Tuning a minibinder against a GNAT family acetyltransferase

The target was an acetyltransferase of the GNAT family from Eubacteriales, and the sequence used may be a single domain of the protein. Its binding site consisted of a beta strand, the loop leading into it and neighboring helical surface. The binding outcomes described here rest on computed assessments of predicted structures, so neither structures nor outcomes were measured.

Target sequence: MSITIYNDCDEQEFINSVRINGLLKHNMKRTNGKLKVPDIEFTNIARNDKGDIVGGVSGSTYLSSLEVEVLWVQEAYRGQKIASRLLEVIEHQAITAGCQIAHLTTYSFQAPLFYQKQGYVICGEVDGFPDDIRLYTLKKQL

Starting minibinder, 84 residues: HRKVELETKDYIVSLILDKDSEAVHVNIYSKKDKGKLLIEVSLGLPGPEDVVEAKAENKSENKVLIRLTEKDGDVSSFLFRILQ

Predicted structure:
């Protein structure tokens, strides 16, 4: 038997054979079905009284953990604790679903101090980016 | 508790908006598989009494979107992946 590596871009074949029937099934078998939290994507939007979107938070569950993927508040609305309220909302959704940990990444020029104030701790760092930029991994026990 | 039943092409979604626990309790049933329970989960939701609209739709054959709108316009969305 010979193995040949192709530069083939059939996205659906890759998704079905490698991601779903490969890695995802492997992960389900390795956890022996003990992780009971379903895979959920959360999206929460805050609006002003005119109906404009002023901020939002999104994340997803996997392996009974929450990954916070996006948290943003319009500059004009900052300083009103909207970001902390949005983060509390998605954390509460995850806690009630049975997640035990929340984690995220943020760059050194973004808001690492905000997350630390919300109870996250830095647990990892990638350096070597241009301009002394760093990528922090943060976690919070839920 | 307020109870809401929603129907999509392939699923029945039962929501219980629970003020006492500040949560929404979500059950998703298969229509194709004789009402088999596929998802059972509780999700934190402060102020469930403020929900004024609940919608559900198939985003794909195996993804169900649930959207809750509160009276102040805030929206919470939950996209469930159904593993068969």
């Amino acid at each position: 038997m010979s193995i040949t590596i192709y530069n083939d871009c059939d996205e659906q074949e890759f998704i079905n054979s490698v991601r779903i029937n490969g890695l995802l099934k492997h992960n389900m078998k390795r956890t022996n079905g003990k992780l009971k939290v379903p895979d959920i994507e959360f999206t929460n939007i805050a609006r002003n009284d005119k109906g404009d979107i002023v901020g939002g938070v999104s994340g997803s569950t996997y392996l009974s953990s929450l990954e916070v993927e996006v948290l943003w508040v319009q500059e004009a609305y900052r300083g009103q604790k909207i970001a902390s309220r949005l983060l509390e909302v998605i954390e509460h959704q995850a806690i009630t679903a049975g997640c035990q940990i929340a984690h995220l990444t943020t760059y050194s020029f973004q808001a690492p101090l905000f997350y630390q104030k919300q109870g996250y701790v830095i647990c990892g760092e990638v350096d070597g980016f241009p301009d002394d930029i760093r990528l922090y991994t943060l976690k919070k026990q839920l | 508790h307020r109870k809401v039943e929603l129907e999509t092409k392939d699923y029945i979604v039962s929501l219980i908006l629970d003020k006492d626990s500040e949560a929404v309790h979500v059950n998703i049933y298969s229509k194709k598989d004789k009402g088999k329970l596929l998802i059972e989960v509780s999700l934190g939701l402060p102020g469930p009494e403020d929900v004024v609209e609940a919608k559900a739709e198939n985003k794909s054959e195996n993804k169900v979107l649930i959207r809750l709108t509160e009276k102040d316009g805030d929206v919470s969305s939950f996209l469930f992946r159904i593993l068969q």

In the starting model, the binder's seventh strand ran alongside the target's strand. Binder residues Ser77, Leu79 and Arg81 paired backbone to backbone with target residues Thr43, Glu41 and Asp39, respectively. The binder's fourth strand laid hydrophobic side chains over the target's Pro38, Ile40 and Phe42, and hydrogen bonded to a helix at Thr96 and Ala97. This design served as the current lead, the best so far, and each new design was built on and compared with whichever one held that place.

The first design modeled Val41Ile, in the binder's fourth strand, and it appeared to impair binding severely. Val41 had nestled against the target's Pro38, Ile40 and Ala97, whereas the mutant could not be placed reliably on the target. Isoleucine is only one carbon larger, which suggested little spare room there.

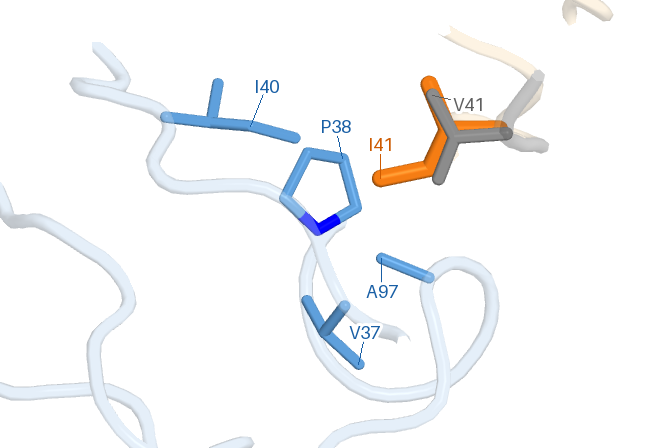
Val41Ile overlaid on the earlier design's pose, with the old side chain in gray, the new one in orange and target residues Val37, Pro38, Ile40 and Ala97 in blue. Here and below, any dashes link polar atoms that lie close in one sampled model; the text goes by what most predictions agree on, which may be fewer bonds.

As far as predicted binding went, Leu43Tyr with Gly73Lys was highly detrimental. Leu43, in the fourth strand, had rested on the target's Phe42, and the backbone of Gly73, in the seventh, had hydrogen bonded to the target's Arg47. No dependable complex emerged. Tyrosine may have been too bulky, or lysine may have repelled the arginine, but the effects could not be separated.

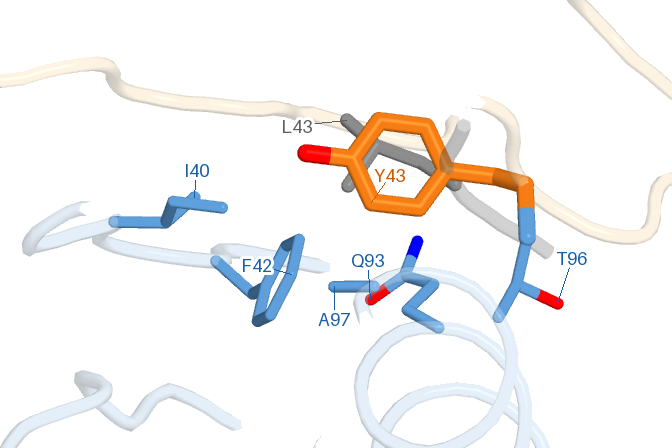
Leu43Tyr with target residues Ile40, Phe42, Gln93, Thr96 and Ala97.

For Gly44Lys, the model expected binding to fall sharply. The backbone of this fourth-strand glycine had hydrogen bonded to the target's Thr96, and with lysine the binder's position became uncertain. A long side chain plausibly kept the strand from approaching the helix.

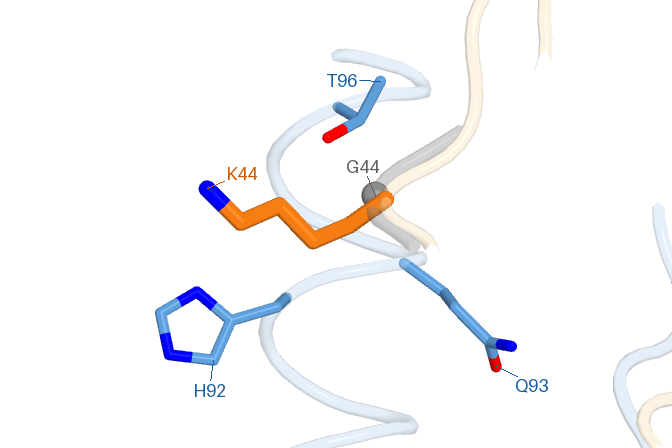
Gly44Lys beside the target's His92, Gln93 and Thr96.

Gly44Ser was modeled next, and it too appeared to weaken binding greatly. Again, a pose with a bond to the target's Thr96 gave way to no trustworthy arrangement. Since even serine was poorly tolerated, the position probably depended on glycine's minimal size or its unusual backbone freedom.

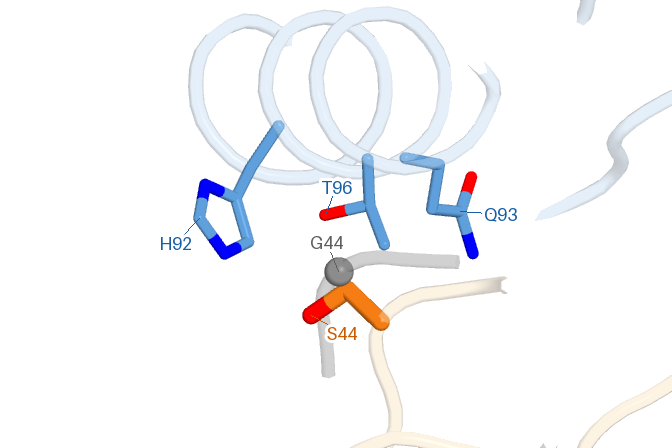
Gly44Ser beside the target's His92, Gln93 and Thr96.

Combining Val41Ile with Phe78Trp was detrimental to predicted binding. Ile41 kept the target's Pro38 and Ala97 but lost Ile40. In the seventh strand, Phe78 had touched the target's Phe42 and Gln93, while the larger tryptophan reached only Phe42. New contacts from binder Leu43 to target Ala97 and binder Pro46 to target His92 did not compensate. Why the pair fared less badly than Val41Ile alone was unclear.

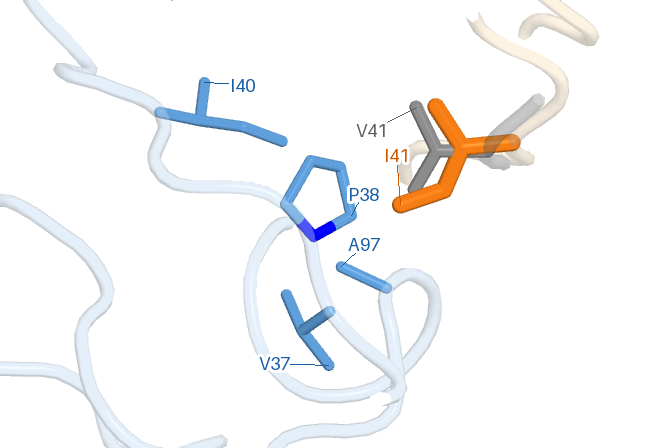
Val41Ile among target residues Val37, Pro38, Ile40 and Ala97.

With Glu22Ile, in the binder's third strand, binding was expected to drop steeply. Glu22 had only grazed the target's His92, yet the mutant had no reliable docking position. So faint a contact did not explain so large a loss.

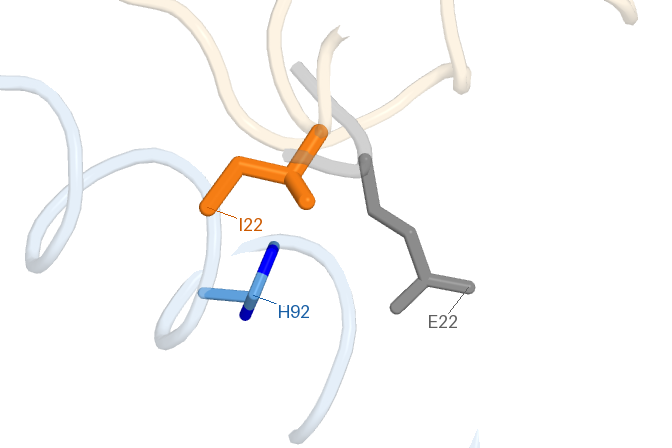
Glu22Ile near the target's His92.

The next design modeled Phe78Val, which appeared to impair binding. Valine still met the target's Phe42 but no longer reached Gln93, while the binder's Glu22 and Pro46 picked up contacts with the target's His92. With both a larger and a smaller residue falling short, phenylalanine seemed the best fit for this space.

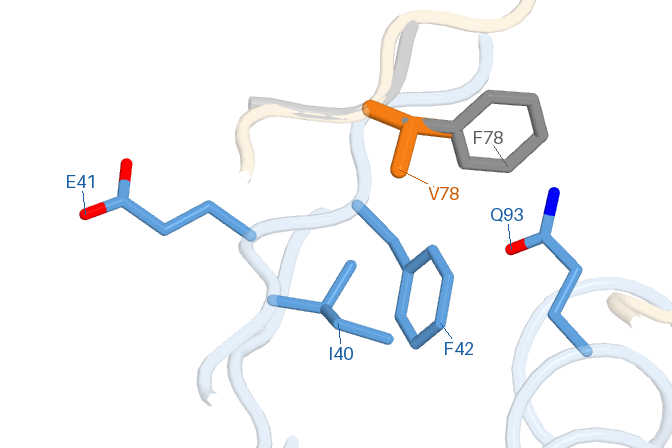
Phe78Val with target residues Ile40, Glu41, Phe42 and Gln93.

In terms of computed binding, Leu43Ser with Val75Asp was very harmful. Leu43 had covered the target's Phe42, and Val75, in the seventh strand, had lightly brushed the target's Thr43, Asn44 and Ile45. The mutant found no convincing fit. Leaving an aromatic ring without its hydrophobic partner could have been costly, as could placing aspartate, a poor strand former, in the pairing strand.

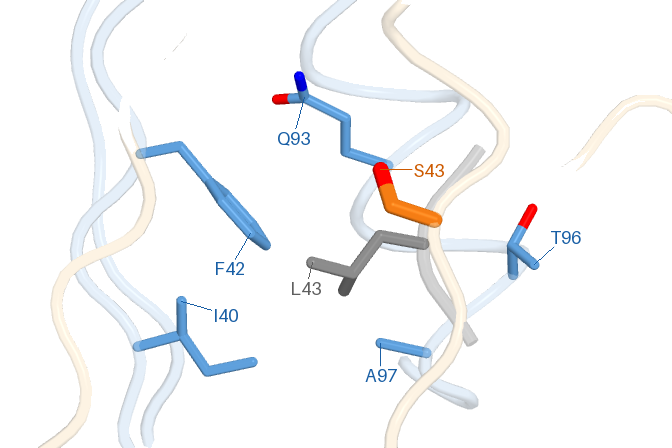
Leu43Ser overlaid on the earlier design's pose, with target residues Ile40, Phe42, Gln93, Thr96 and Ala97.

For Ser42Phe, in the fourth strand, the model expected binding to fall. The backbone bond to the target's Ala97 survived, and binder Leu45 gained contacts with Val89 and His92 on the target. However, the binder's Leu43, Gly73 and Ser76 lost their respective links to the target's Phe42, Arg47 and Asn44. The large ring may have tipped the binder toward the helix and away from the strand.

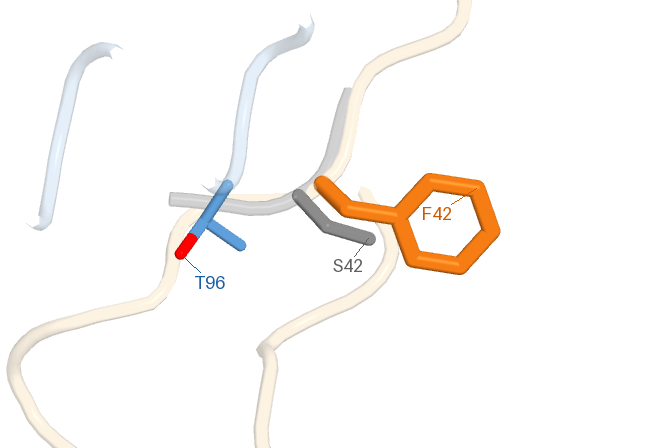
Ser42Phe next to the target's Thr96.

Modeled together, Val75Ala and Leu79Pro appeared to damage binding badly. Val75 had made only glancing contacts, but Leu79 had both leaned on the target's Glu41 and paired with its backbone. The new complex could not be predicted with confidence. Proline lacks the amide hydrogen used in strand pairing, making it the likelier cause, though it was not tested alone.

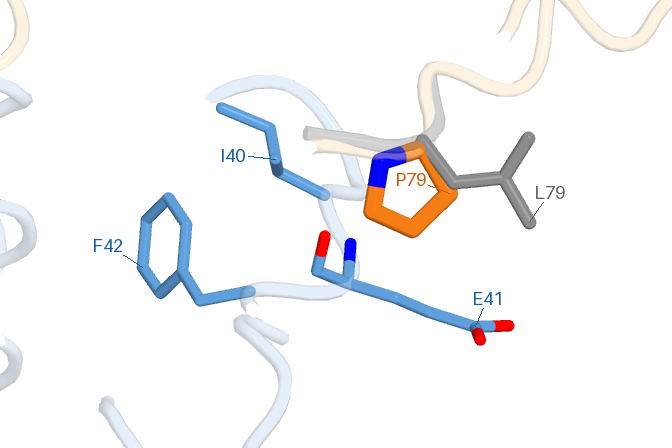
Leu79Pro overlaid on the earlier design's pose, with target residues Ile40, Glu41 and Phe42.

As far as predicted binding went, Gly73Glu was beneficial, and this design replaced the starting one as the current lead. Position 73 made the same backbone hydrogen bond to the target's Arg47 before and after. Glutamate may have steadied the strand or offered a favorable charge near the arginine, although no salt bridge appeared.

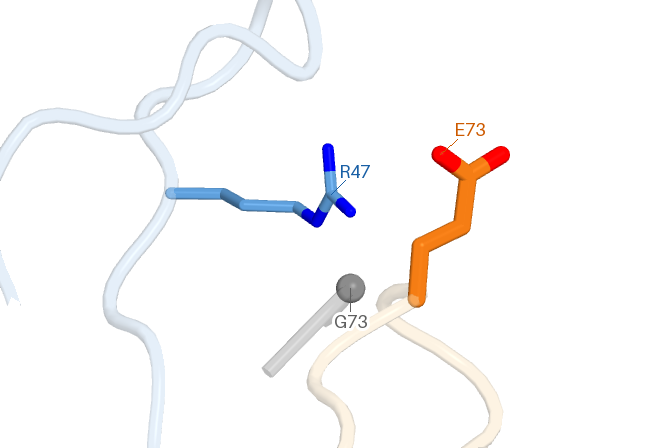
Gly73Glu next to the target's Arg47.

For Ser42Asp, binding was expected to decline. Aspartate kept serine's backbone bond to the target's Ala97 and added a backbone hydrogen bond to Thr96. The contacts did not account for the loss, a reminder that an extra bond need not improve a design.

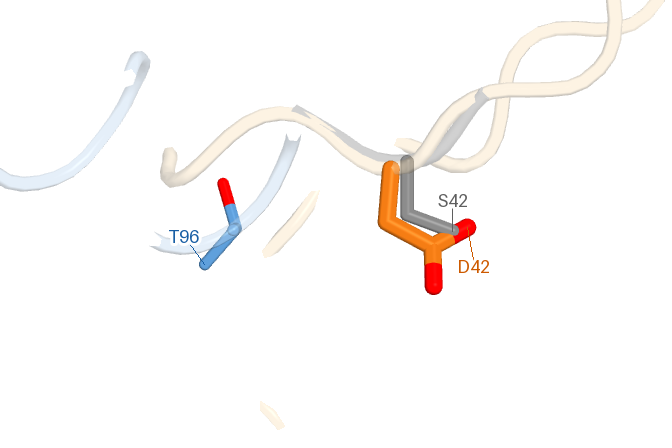
Ser42Asp next to the target's Thr96.

The following design modeled Asp74Asn, in the seventh strand, and it appeared to impair binding. Asp74 had only skimmed the target's Ile45 and Arg47, whereas asparagine hydrogen bonded to the Arg47 backbone. In this design, giving up a negative charge near the arginine may have cost more than the bond returned.

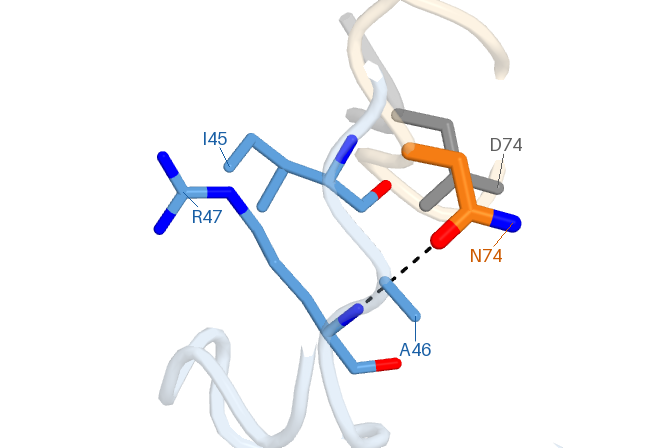
Asp74Asn with target residues Ile45, Ala46 and Arg47.

Leu43Ile with Arg81Lys was roughly neutral for predicted binding, and the pair was not kept. Ile43 retained the target's Phe42 and reached Gln93, which binder Phe78 released, while binder Pro46 settled against target His92. In the current lead, Arg81 touched the target's Leu24 and formed a salt bridge with Asp39. Lysine lost Leu24 and moved the salt bridge to Glu41, but preserved the backbone pairing with Asp39. These conservative mutations seemed to trade contacts about evenly.

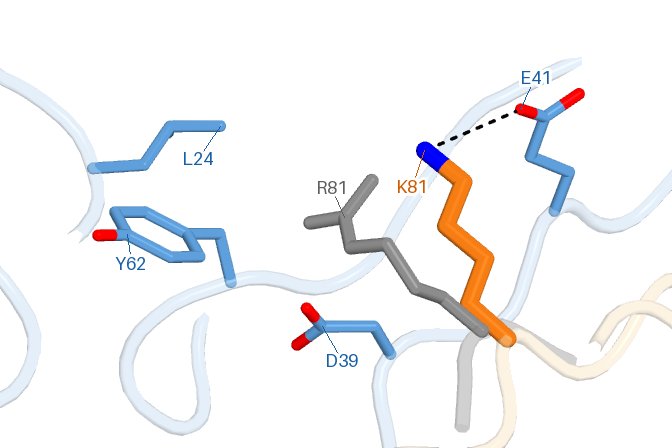
Arg81Lys with target residues Leu24, Asp39, Glu41 and Tyr62.

For Ser76Asn with Phe80Leu, both in the seventh strand, the model expected binding to fall a long way. Ser76 had hydrogen bonded to the target's Asn44, and Phe80 had lain against the target's Ile40. The mutant had no well-defined placement. A longer polar side chain, the loss of a broad aromatic face, or both could have been responsible.

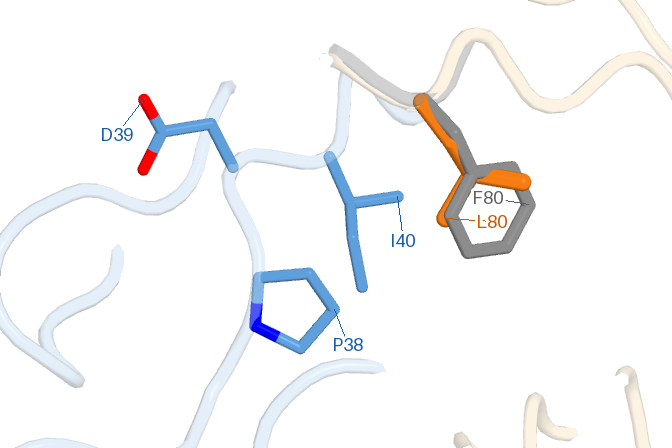
Phe80Leu with target residues Pro38, Asp39 and Ile40.

When Val75Glu was modeled, it appeared to enhance binding, and it joined Gly73Glu in the current lead. Where valine had sat loosely by the target's strand, glutamate formed a backbone-to-backbone hydrogen bond with Ile45, extending the pairing. Because that bond involved the main chain, the side chain presumably helped indirectly. Aspartate and alanine had been tried here only alongside other mutations, so they offered no clean comparison.

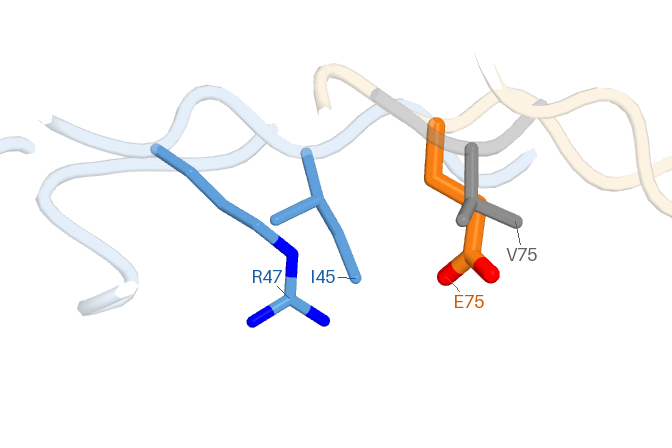
Val75Glu with the target's Ile45 and Arg47.

Pro46Asp, in the loop after the binder's fourth strand, was strongly detrimental to computed binding. Pro46 had been in only marginal contact with the target's His92, and the mutant yielded no credible pose. The contacts offered little explanation, though a looser loop or added negative charge might have contributed.

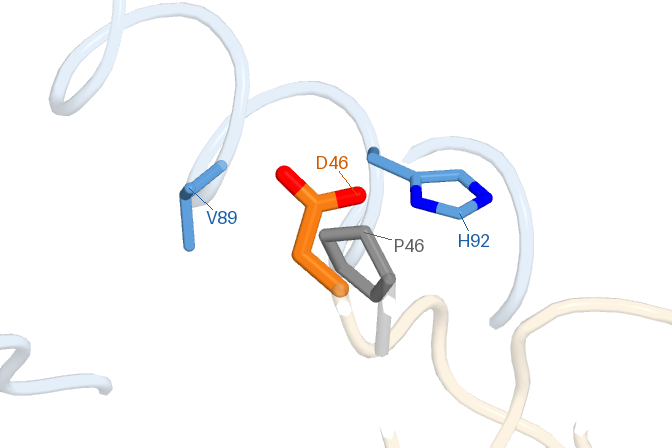
Pro46Asp overlaid on the earlier design's pose, with the target's Val89 and His92.

For Pro46Asp together with Asp74Asn, the model expected binding to rise, and both were carried into the current lead. Asp46 turned proline's faint touch into a hydrogen bond with the target's His92. Asn74 bonded to the backbone of the target's Arg47, as Asp74 had also come to do by then. Each mutation had been unfavorable alone, although Asp74Asn was tested before Glu75 was present. One possible reading was that removing a negative charge at position 74 made another tolerable at 46, but the contacts did not establish this.

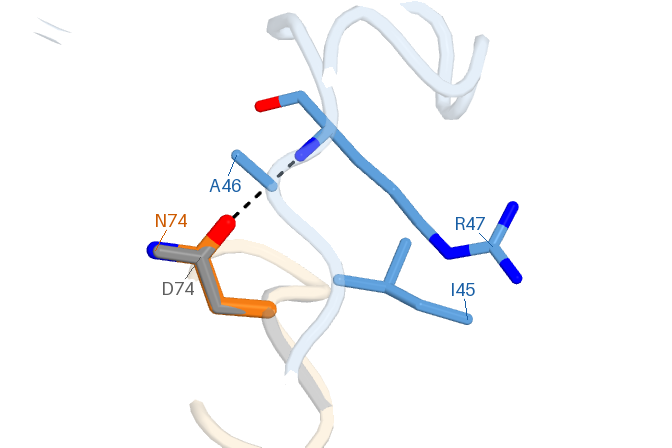
Asp74Asn beside target residues Ile45, Ala46 and Arg47.

That design was the best overall. It carried Pro46Asp, Gly73Glu, Asp74Asn and Val75Glu, had a confidently modeled interface, and was predicted to bind far better than the starting minibinder.

Final sequence: HRKVELETKDYIVSLILDKDSEAVHVNIYSKKDKGKLLIEVSLGLDGPEDVVEAKAENKSENKVLIRLTEKDENESSFLFRILQ

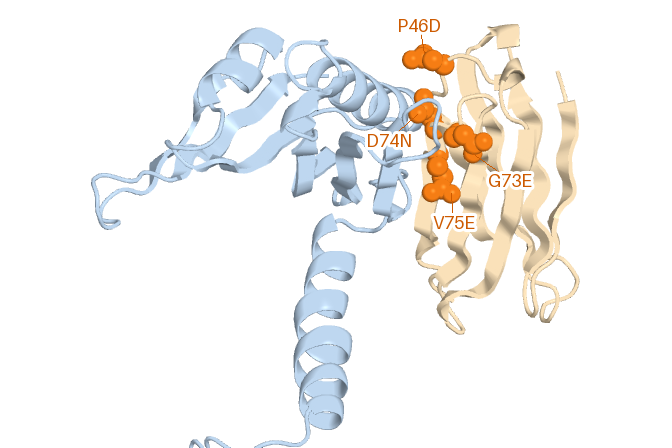
The whole final complex, with the target in pale blue, the binder in pale orange and the side chains that differ from the start as orange spheres.

The predictions favored a binder that paired a long strand with the target from Asp39 to Arg47, through the backbones of binder positions 73, 75, 77, 79 and 81. Along it they favored phenylalanines at 78 and 80 over the target's Phe42 and Ile40, a small polar Ser76 facing Asn44, and a positive residue at 81 near the target's acidic side chains, though the evidence at 76, 80 and 81 came from paired mutations. Near the target's Ile45 and Arg47, glutamates at binder positions 73 and 75 were preferred.

On the binder's fourth strand, the predictions favored a close fit: hydrophobic Ile39 and Val41 on the target's Pro38, leucine or isoleucine at 43 on Phe42, and small Ser42 and Gly44 against the helix. Aspartate at binder position 46, facing the target's His92, helped only in company with Asn74. The changes they argued against were larger side chains at 41, 42 or 44, resizing Phe78 and replacing Glu22 with isoleucine, along with, less certainly, a polar residue at 43 or a proline in the pairing strand.